Edits to a minibinder against UPF0301 protein JL107_10085

The target is UPF0301 protein JL107_10085 from Nakamurella flavida.

Target sequence: MIHPDLERPPAAGMLLIAAPALTDPHFRRTVIYLVAHGADGTVGVVVNRPSETGVDAVLPAWAPHTTRPHIVYAGGPVQTNSAMCLGVCRPEIDARSLDDTIAVTGSVVLIDLDAEPARLVGSLLGMRIYAGRAGWENGQLTEEIEQEAWYVVPGHPTDLLVPAADDLWFTALRRQRWPASLAAYEPFDLERN

Starting binder, 63 residues: SFVKNVASLQKSEEEPIAFLQKLLANMEAMGNGNELLRKDKAEVRAFLESKGVKLPPPAAQQQ

In silico complex, binder last:
Amino acid sequence: MIHPDLERPPAAGMLLIAAPALTDPHFRRTVIYLVAHGADGTVGVVVNRPSETGVDAVLPAWAPHTTRPHIVYAGGPVQTNSAMCLGVCRPEIDARSLDDTIAVTGSVVLIDLDAEPARLVGSLLGMRIYAGRAGWENGQLTEEIEQEAWYVVPGHPTDLLVPAADDLWFTALRRQRWPASLAAYEPFDLERN
Amino acid sequence: SFVKNVASLQKSEEEPIAFLQKLLANMEAMGNGNELLRKDKAEVRAFLESKGVKLPPPAAQQQ
Repeated sequence: MIHPDLERPPAAGMLLIAAPALTDPHFRRTVIYLVAHGADGTVGVVVNRPSETGVDAVLPAWAPHTTRPHIVYAGGPVQTNSAMCLGVCRPEIDARSLDDTIAVTGSVVLIDLDAEPARLVGSLLGMRIYAGRAGWENGQLTEEIEQEAWYVVPGHPTDLLVPAADDLWFTALRRQRWPASLAAYEPFDLERN
Repeated sequence: SFVKNVASLQKSEEEPIAFLQKLLANMEAMGNGNELLRKDKAEVRAFLESKGVKLPPPAAQQQ
């Protein structure tokens, strides 16, 4: 039985957190930041799977401006040759006012990688680059949530910038209001750990 | 505190003890890499020991 605080309606800026029942290797133990959610479906990026690819190897102009460790993250199985860049705005910045971006929330933007990085970095707390994405057709995500594959919780903009991305699954659950936070301690299949 | 929150759901002292023993087993399987995990684990262990529960040593010689 899933606590109501872990079953919030999906929307841009929410997190999908892979529940223990989700064993698909593409998504097991993932945290997905939702970029868009609407009648045409849902798009998100996996934010807690670092890759071995340095940003400097593929987008050298952007590398010094990304948040440490300056690597590309594996954003999902769809369009793995394509990149998305998410930035977190400084508190005084209205995300909708930034050129060369699309506002995801009031404080998070999708950045056009054809832009000049120097024009944007002064407005940002940080940014990260994701190869590939996760996508759902209309109704598909709702069905997966009904099957208890995902917890759905509010995202914090700084979740996109955490240094130890592989802790995010635990920390995103543990910070929920008690008793929902107990989900951070639910066992996975121990044979796979 | 984490332990006080668990106790507030239970009306019986024995119910929190049994629940916390199961929760501790899950925590031990997760290791000791995260500071919040370590704090919660220590709080649960201290509570259980204060109630006379015999516990195995902490997951051996980790940090």

All structures and changes in binding here are computed, not measured.

What is the likely effect of N5F, A18E and N26E on the starting binder?

Result: Likely a large loss in binding, with no reliable pose. In the starting design, binder Asn5 rests on target Trp178, while Asn26 hydrogen-bonds to the backbone of target Tyr185 and touches Pro187. Ala18 has no lasting contact. Glutamate's side chain cannot donate a hydrogen bond, which may matter at 26, but three edits share the blame.

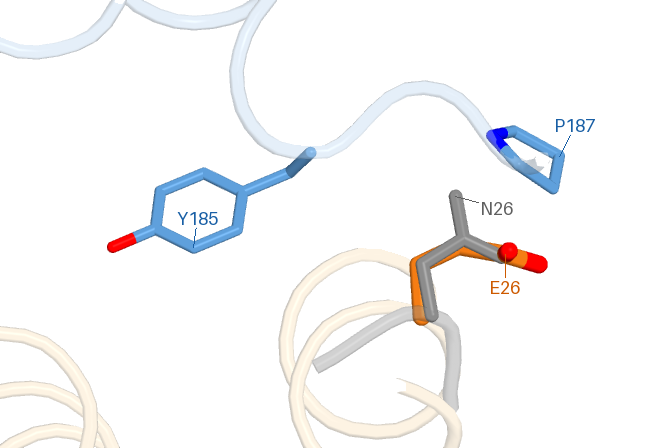
N26E laid onto the earlier pose by target Tyr185 and Pro187, with the old side chain gray, the new one orange and target residues blue. In every panel, a dashed line is a polar contact in that particular model; only those that persist from model to model count as bonds in the text.

How would F19Y, N34S and L36A change engagement with the target?

Result: They weaken predicted engagement, and the mutant's placement is uncertain. In the running best, still the starting design, Phe19 grazes target Leu182, Asn34 lies against target Phe170 and Leu36 against target Arg174. Shortening the last two could remove useful surface, though no edit is tested alone.

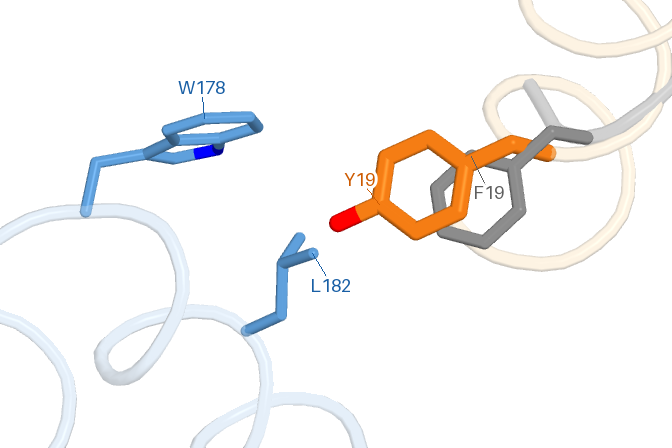
F19Y laid onto the earlier pose by target Trp178 and Leu182.

How do F2Y, L23M and N34L affect the favourability of binding?

Result: It goes down sharply in the prediction, and no dependable pose emerges. Binder Phe2 and Leu23 both sit against target Leu182 and Tyr185, and Asn34 meets Phe170. The edits look mild, but an added hydroxyl and a longer, more flexible chain may fit that shared patch poorly.

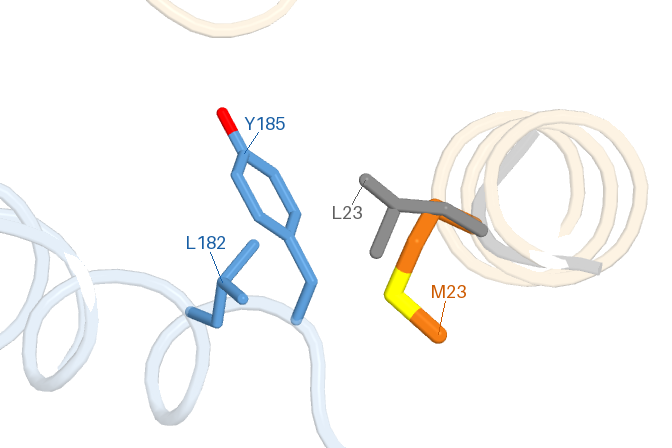
L23M laid onto the earlier pose by target Leu182 and Tyr185.

Does the mutant with F2W and L9M bind better or worse than the running best?

Result: Worse; predicted binding drops, and the pose is unresolved. Both edits are in the binder's first helix, where Phe2 covers target Leu182 and Tyr185 and Leu9 meets target Trp178. The replacements remain hydrophobic, so shape may be the difficulty.

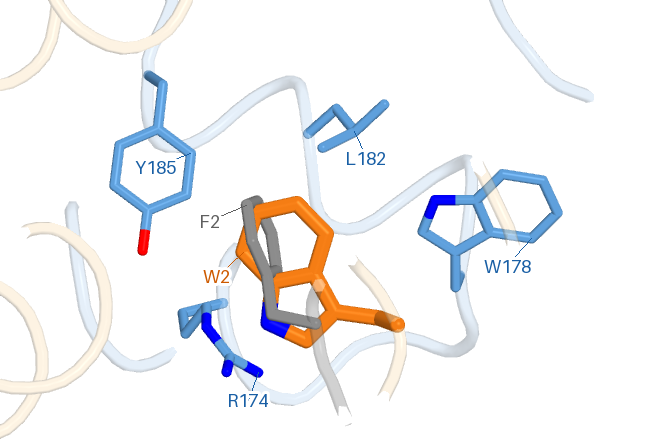
F2W with target Arg174, Trp178, Leu182 and Tyr185.

Does the F2L mutant bind less well than the running best?

Result: No, it is predicted to bind better, and it becomes the running best. Binder Phe2 touches target Leu182 and Tyr185, whereas Leu2 keeps Tyr185 and exchanges Leu182 for Trp178. This edit stands alone, so the gain belongs to it. In this setting, the smaller branched chain may settle more easily against the two aromatic rings.

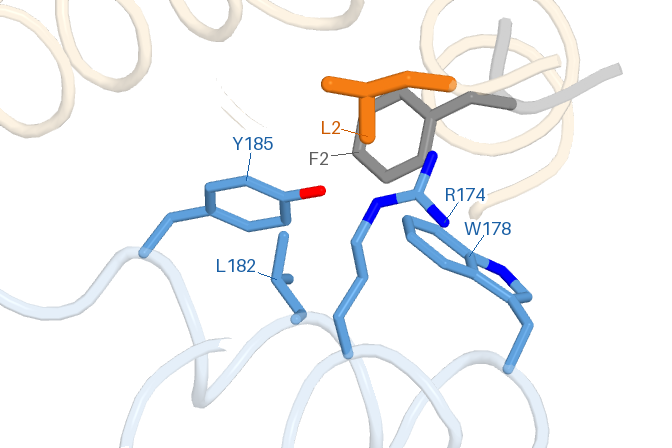
F2L with target Arg174, Trp178, Leu182 and Tyr185.

Do N26R, N34V and L36E hurt binding?

Result: Yes, predicted binding suffers badly, and the mutant cannot be placed with confidence. In the running best, binder Asn26 bonds to the backbone of target Tyr185, Asn34 bonds to that of Asp166 while touching Phe170, and Leu36 leans on Arg174. Three contact points change together, and the old contacts do not reveal which matters.

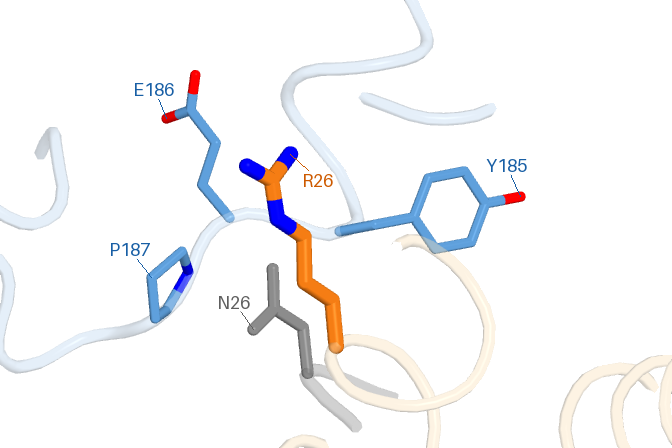
N26R laid onto the earlier pose by target Tyr185, Glu186 and Pro187.

What is the likely effect of N26R, N32S and L36E?

Result: Likely a large loss, again without a trustworthy pose. Binder Asn32 is a loop residue with no regular target contact, and Asn34 is retained, so the drop does not require an edit at 34. Suspicion falls on the shared pair, N26R and L36E, without singling out either.

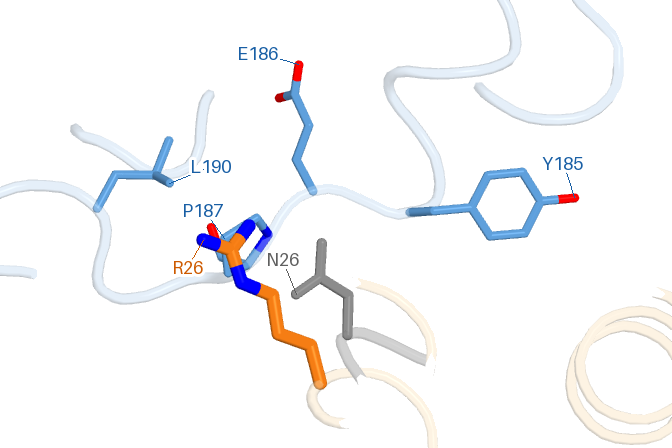
N26R laid onto the earlier pose by target Tyr185, Glu186, Pro187 and Leu190.

How would Q10F, P16L and N26R change engagement?

Result: They strengthen modelled engagement, and all three enter the running best. Binder positions 10 and 16 make no persistent target contact before or after. Arg26 keeps asparagine's backbone bond to target Tyr185 and its contact with Pro187, adds a bond to the Glu186 backbone, and lies along Tyr185. Its long chain and several hydrogen-bond donors seem to suit this stretch, despite the like charge of target Arg29 nearby.

Elsewhere, binder Phe19 moves from target Leu182 to Phe188, Leu23 leaves Leu182, and Leu2 loosens from Tyr185. Arginine at 26 is evidently acceptable here, but it cannot take sole credit.

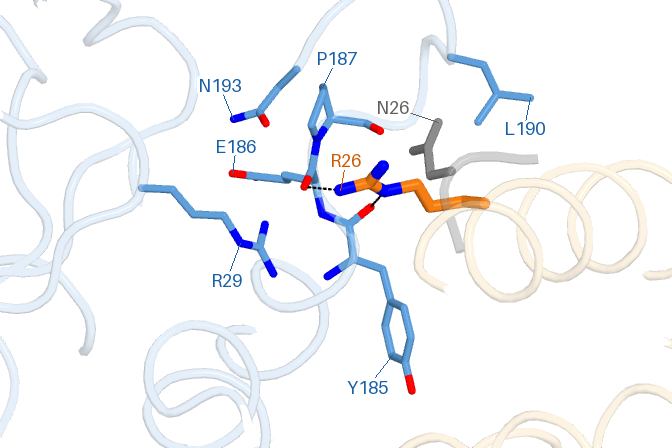
N26R with target Arg29, Tyr185, Glu186, Pro187 and Leu190.

How does A25E affect the favourability of binding?

Result: It is essentially unaffected in the prediction, and the edit is not kept. Ala25, in the binder's second helix, only brushes target Leu190, and Glu25 finds no stable partner. A position so peripheral can apparently take a charge at little cost.

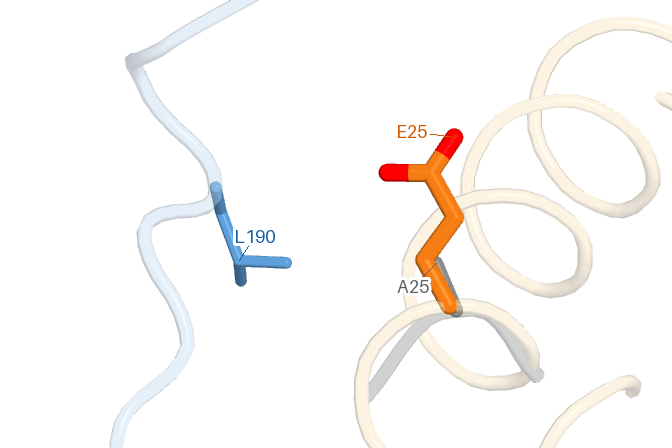
A25E with target Leu190.

Does the mutant with A25L, N34K and D40I bind better or worse than the running best?

Result: Much worse by prediction, with no settled pose. Binder Asp40, in the third helix, forms a salt bridge with target Arg174 and both hydrogen-bonds to and rests on Tyr185. Isoleucine can make neither polar interaction, so it is a plausible cause. However, the mutant also replaces the peripheral Ala25 and Asn34, which bonds to target Thr171 and the Asp166 backbone.

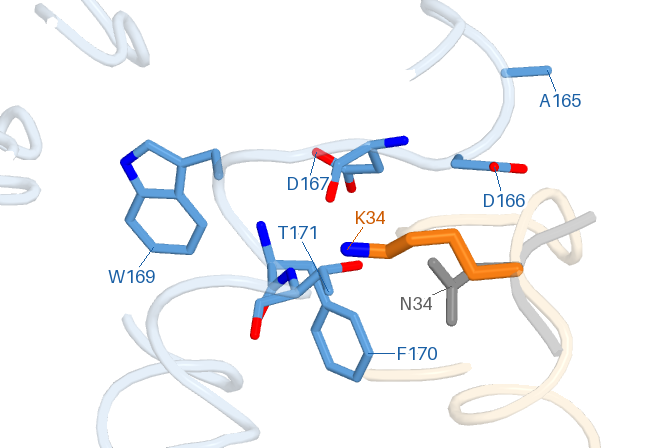
N34K laid onto the earlier pose by target Asp166, Asp167, Phe170 and Thr171.

Does the mutant with L2Q and L9K bind less well than the running best?

Result: Yes, far less well in the model, and its position is uncertain. Binder Leu9 lies on target Trp178, and Leu2 lightly touches Arg174, Trp178 and Tyr185. Making both leucines polar probably deprives the tryptophan of its hydrophobic cover.

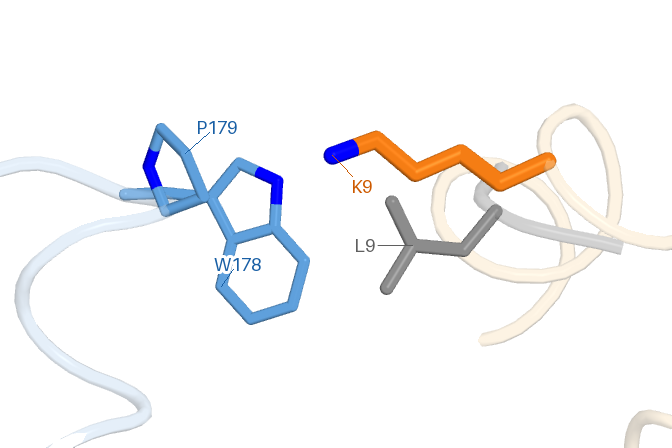
L9K laid onto the earlier pose by target Trp178 and Pro179.

Do L2I, S8F, F19L and A29R hurt binding?

Result: Yes, predicted binding suffers. Binder Ile2 sits on target Trp178, but Phe8 loses serine's faint contact with that ring, and the unedited Leu9 comes off it too. Leu19 keeps phenylalanine's contact with target Phe188, while the binder's new Arg29 just reaches target Pro187. Losing Leu9's packing may outweigh the small additions, though the responsible edit is unknown.

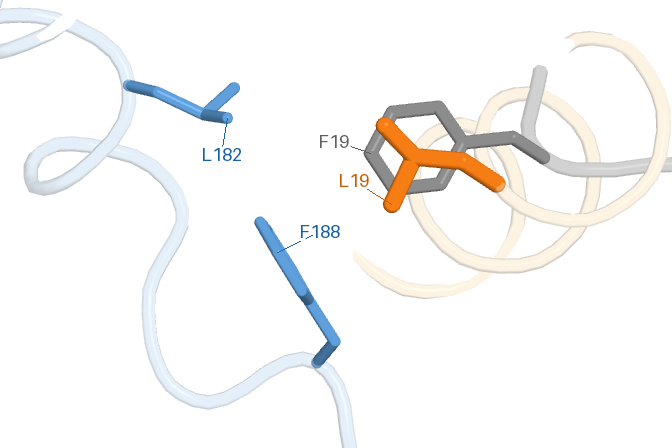
F19L with target Leu182 and Phe188.

What is the likely effect of F19R?

Result: Likely a large loss in binding, with no credible pose. Binder Phe19 lies against target Phe188, pairing two aromatic side chains. Arginine puts a charge into that nonpolar contact and might also disturb the binder's own packing. This single edit suggests that position 19 should stay hydrophobic.

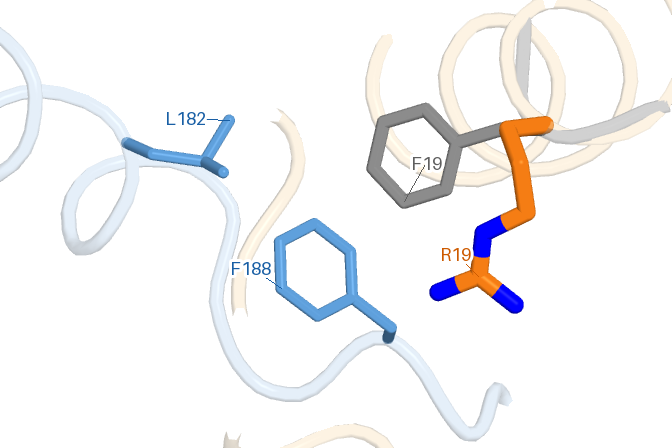
F19R laid onto the earlier pose by target Leu182 and Phe188.

How would L23R change engagement?

Result: It greatly weakens predicted engagement and leaves the pose in doubt. Binder Leu23, one helical turn from Phe19, nestles against target Tyr185 and Phe188. Burying a charge between those rings is probably costly, since arginine would have to give up much of its surrounding water.

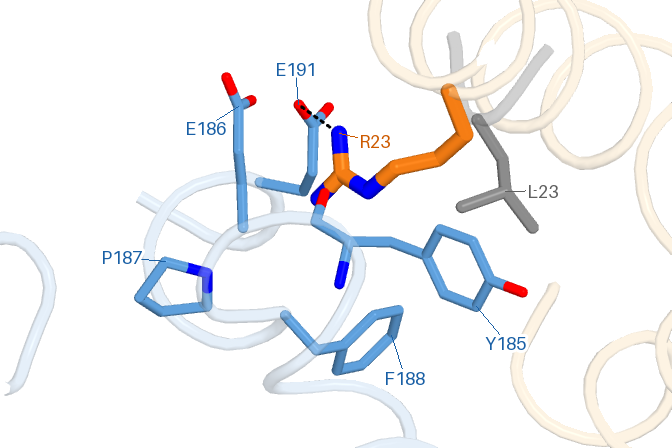
L23R with target Tyr185, Glu186, Pro187 and Phe188.

How do L23V, R26E, A29E and N34S affect the favourability of binding?

Result: It falls steeply in the prediction, with no reliable placement. Valine shortens the binder's reach toward target Tyr185 and Phe188, and serine changes the residue bonding to Asp166 and Thr171. Glu26 cannot donate arginine's hydrogen bonds to the target backbone, while binder Ala29 has no firm contact to lose. Both mutants with Glu26 fare badly, but neither isolates it.

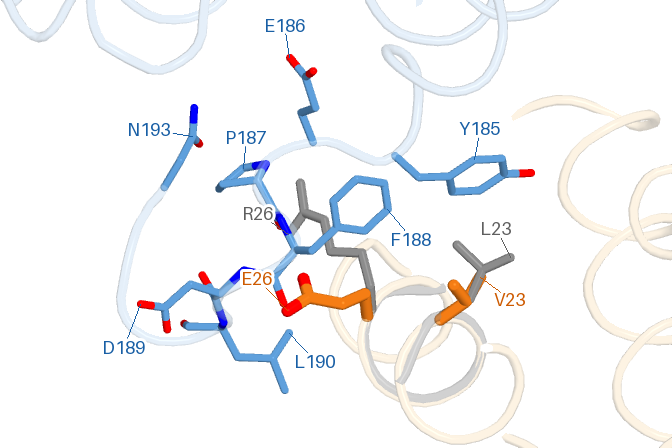
R26E and L23V laid onto the earlier pose by target Tyr185, Glu186, Pro187 and Phe188.

Does the L2E mutant bind better or worse than the running best?

Result: Much worse, according to the prediction. Where binder Leu2 makes only light contacts, Glu2 rests on target Trp178 and hydrogen-bonds to its backbone. But the whole binder shifts: Val6 and Leu9 meet target Pro179, Leu9 leaves Trp178, and Phe19 trades Phe188 for Leu182. The new hydrogen bond apparently cannot pay for a charge in these hydrophobic surroundings and the rearranged packing.

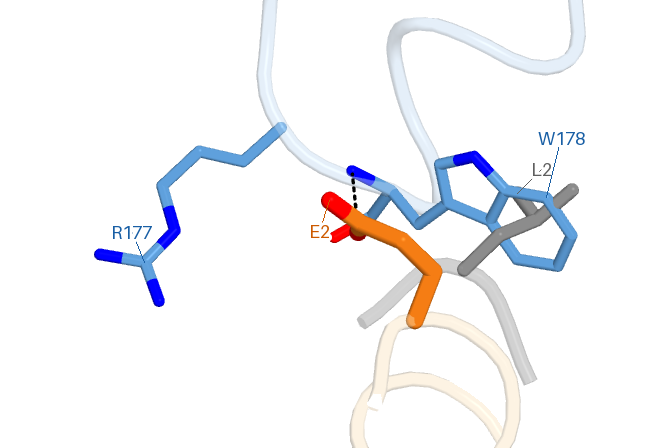
L2E with target Arg177 and Trp178, the old binder laid onto the new pose.

Does the mutant with L2F and N34V bind less well than the running best?

Result: No, it is predicted to bind better, and both edits join the running best. Phe2 replaces leucine's glancing contacts with packing on target Leu182 and Tyr185. Val34 gives up hydrogen bonds to target Asp166 and Thr171, keeps Phe170 and gains Asp167.

Leucine won at position 2 earlier, but it has since loosened from Tyr185, so the preferred residue may depend on the rest of the binder. Alternatively, Val34 may supply the gain, although it also appeared in a mutant that fared badly.

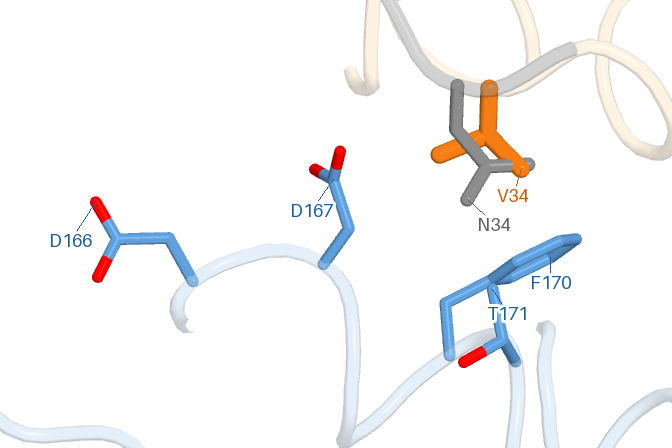
N34V with target Asp166, Asp167, Phe170 and Thr171.

Do S12N, A25E, L36E and K39R hurt binding?

Result: No, they are predicted to help, and all four are kept. Binder Asn12, Glu25 and Arg39 have no sustained target contact, and A25E alone was neutral earlier. Glu36 lies against target Arg174 as leucine did. Their opposite charges may help, but no salt bridge appears, and L36E also featured in two large losses. Meanwhile, binder Leu23 leaves target Phe188, and Arg26 loses its bond to Glu186 while moving away from target Arg29. The contacts do not clearly explain the gain.

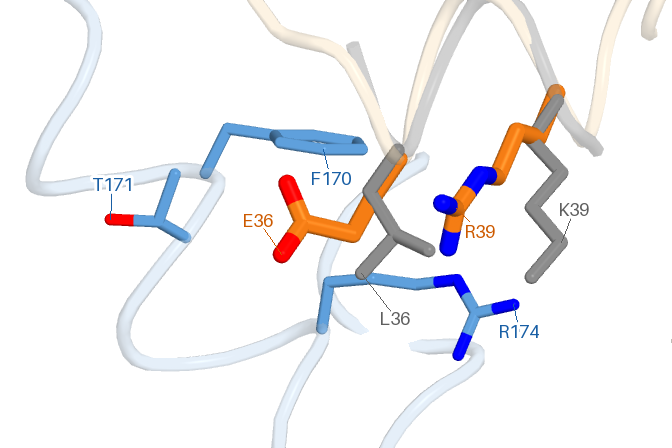
L36E and K39R with target Phe170, Thr171 and Arg174.

This last mutant is the best design overall, with a confidently modelled interface and predicted binding far better than the start. It carries Q10F, S12N, P16L, A25E, N26R, N34V, L36E and K39R, with position 2 back at phenylalanine.

Final binder: SFVKNVASLFKNEEELIAFLQKLLERMEAMGNGVEELRRDKAEVRAFLESKGVKLPPPAAQQQ

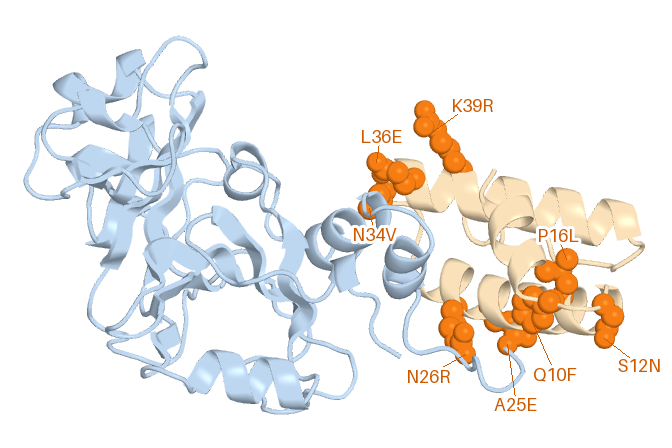
The final complex, with the target pale blue, the binder pale orange and side chains that differ from the start as orange spheres.

What, then, does this target want? The predictions favor hydrophobic cover around target Tyr185, supplied by binder Phe2, Leu23, Met27, Met30 and Leu37. Target Phe170 takes Met30, Val34 and Leu37, target Trp178 takes Asn5, Val6 and Leu9, and target Phe188 and Leu190 take Phe19.

Polar partners accompany this packing in the final model. Binder Asp40 pairs with target Arg174 and hydrogen-bonds to Tyr185, Lys22 pairs with target Asp189, and Arg26 bonds to the backbone of target Pro187. These point to an acid at 40, a base at 22 and a hydrogen-bond donor at 26, though none is tested alone. Position 36, beside Arg174, can hold leucine or, in the final setting, glutamate.

The clearest things to avoid in the predictions are glutamate at 2 and arginine at 19 or 23, each a large loss by itself. Glutamate at 26, lysine at 9 and isoleucine at 40 are suspect on less direct evidence. Position 2 favors phenylalanine or leucine, and, like the edits at 26, 34 and 36, that choice is best judged alongside the rest of the sequence.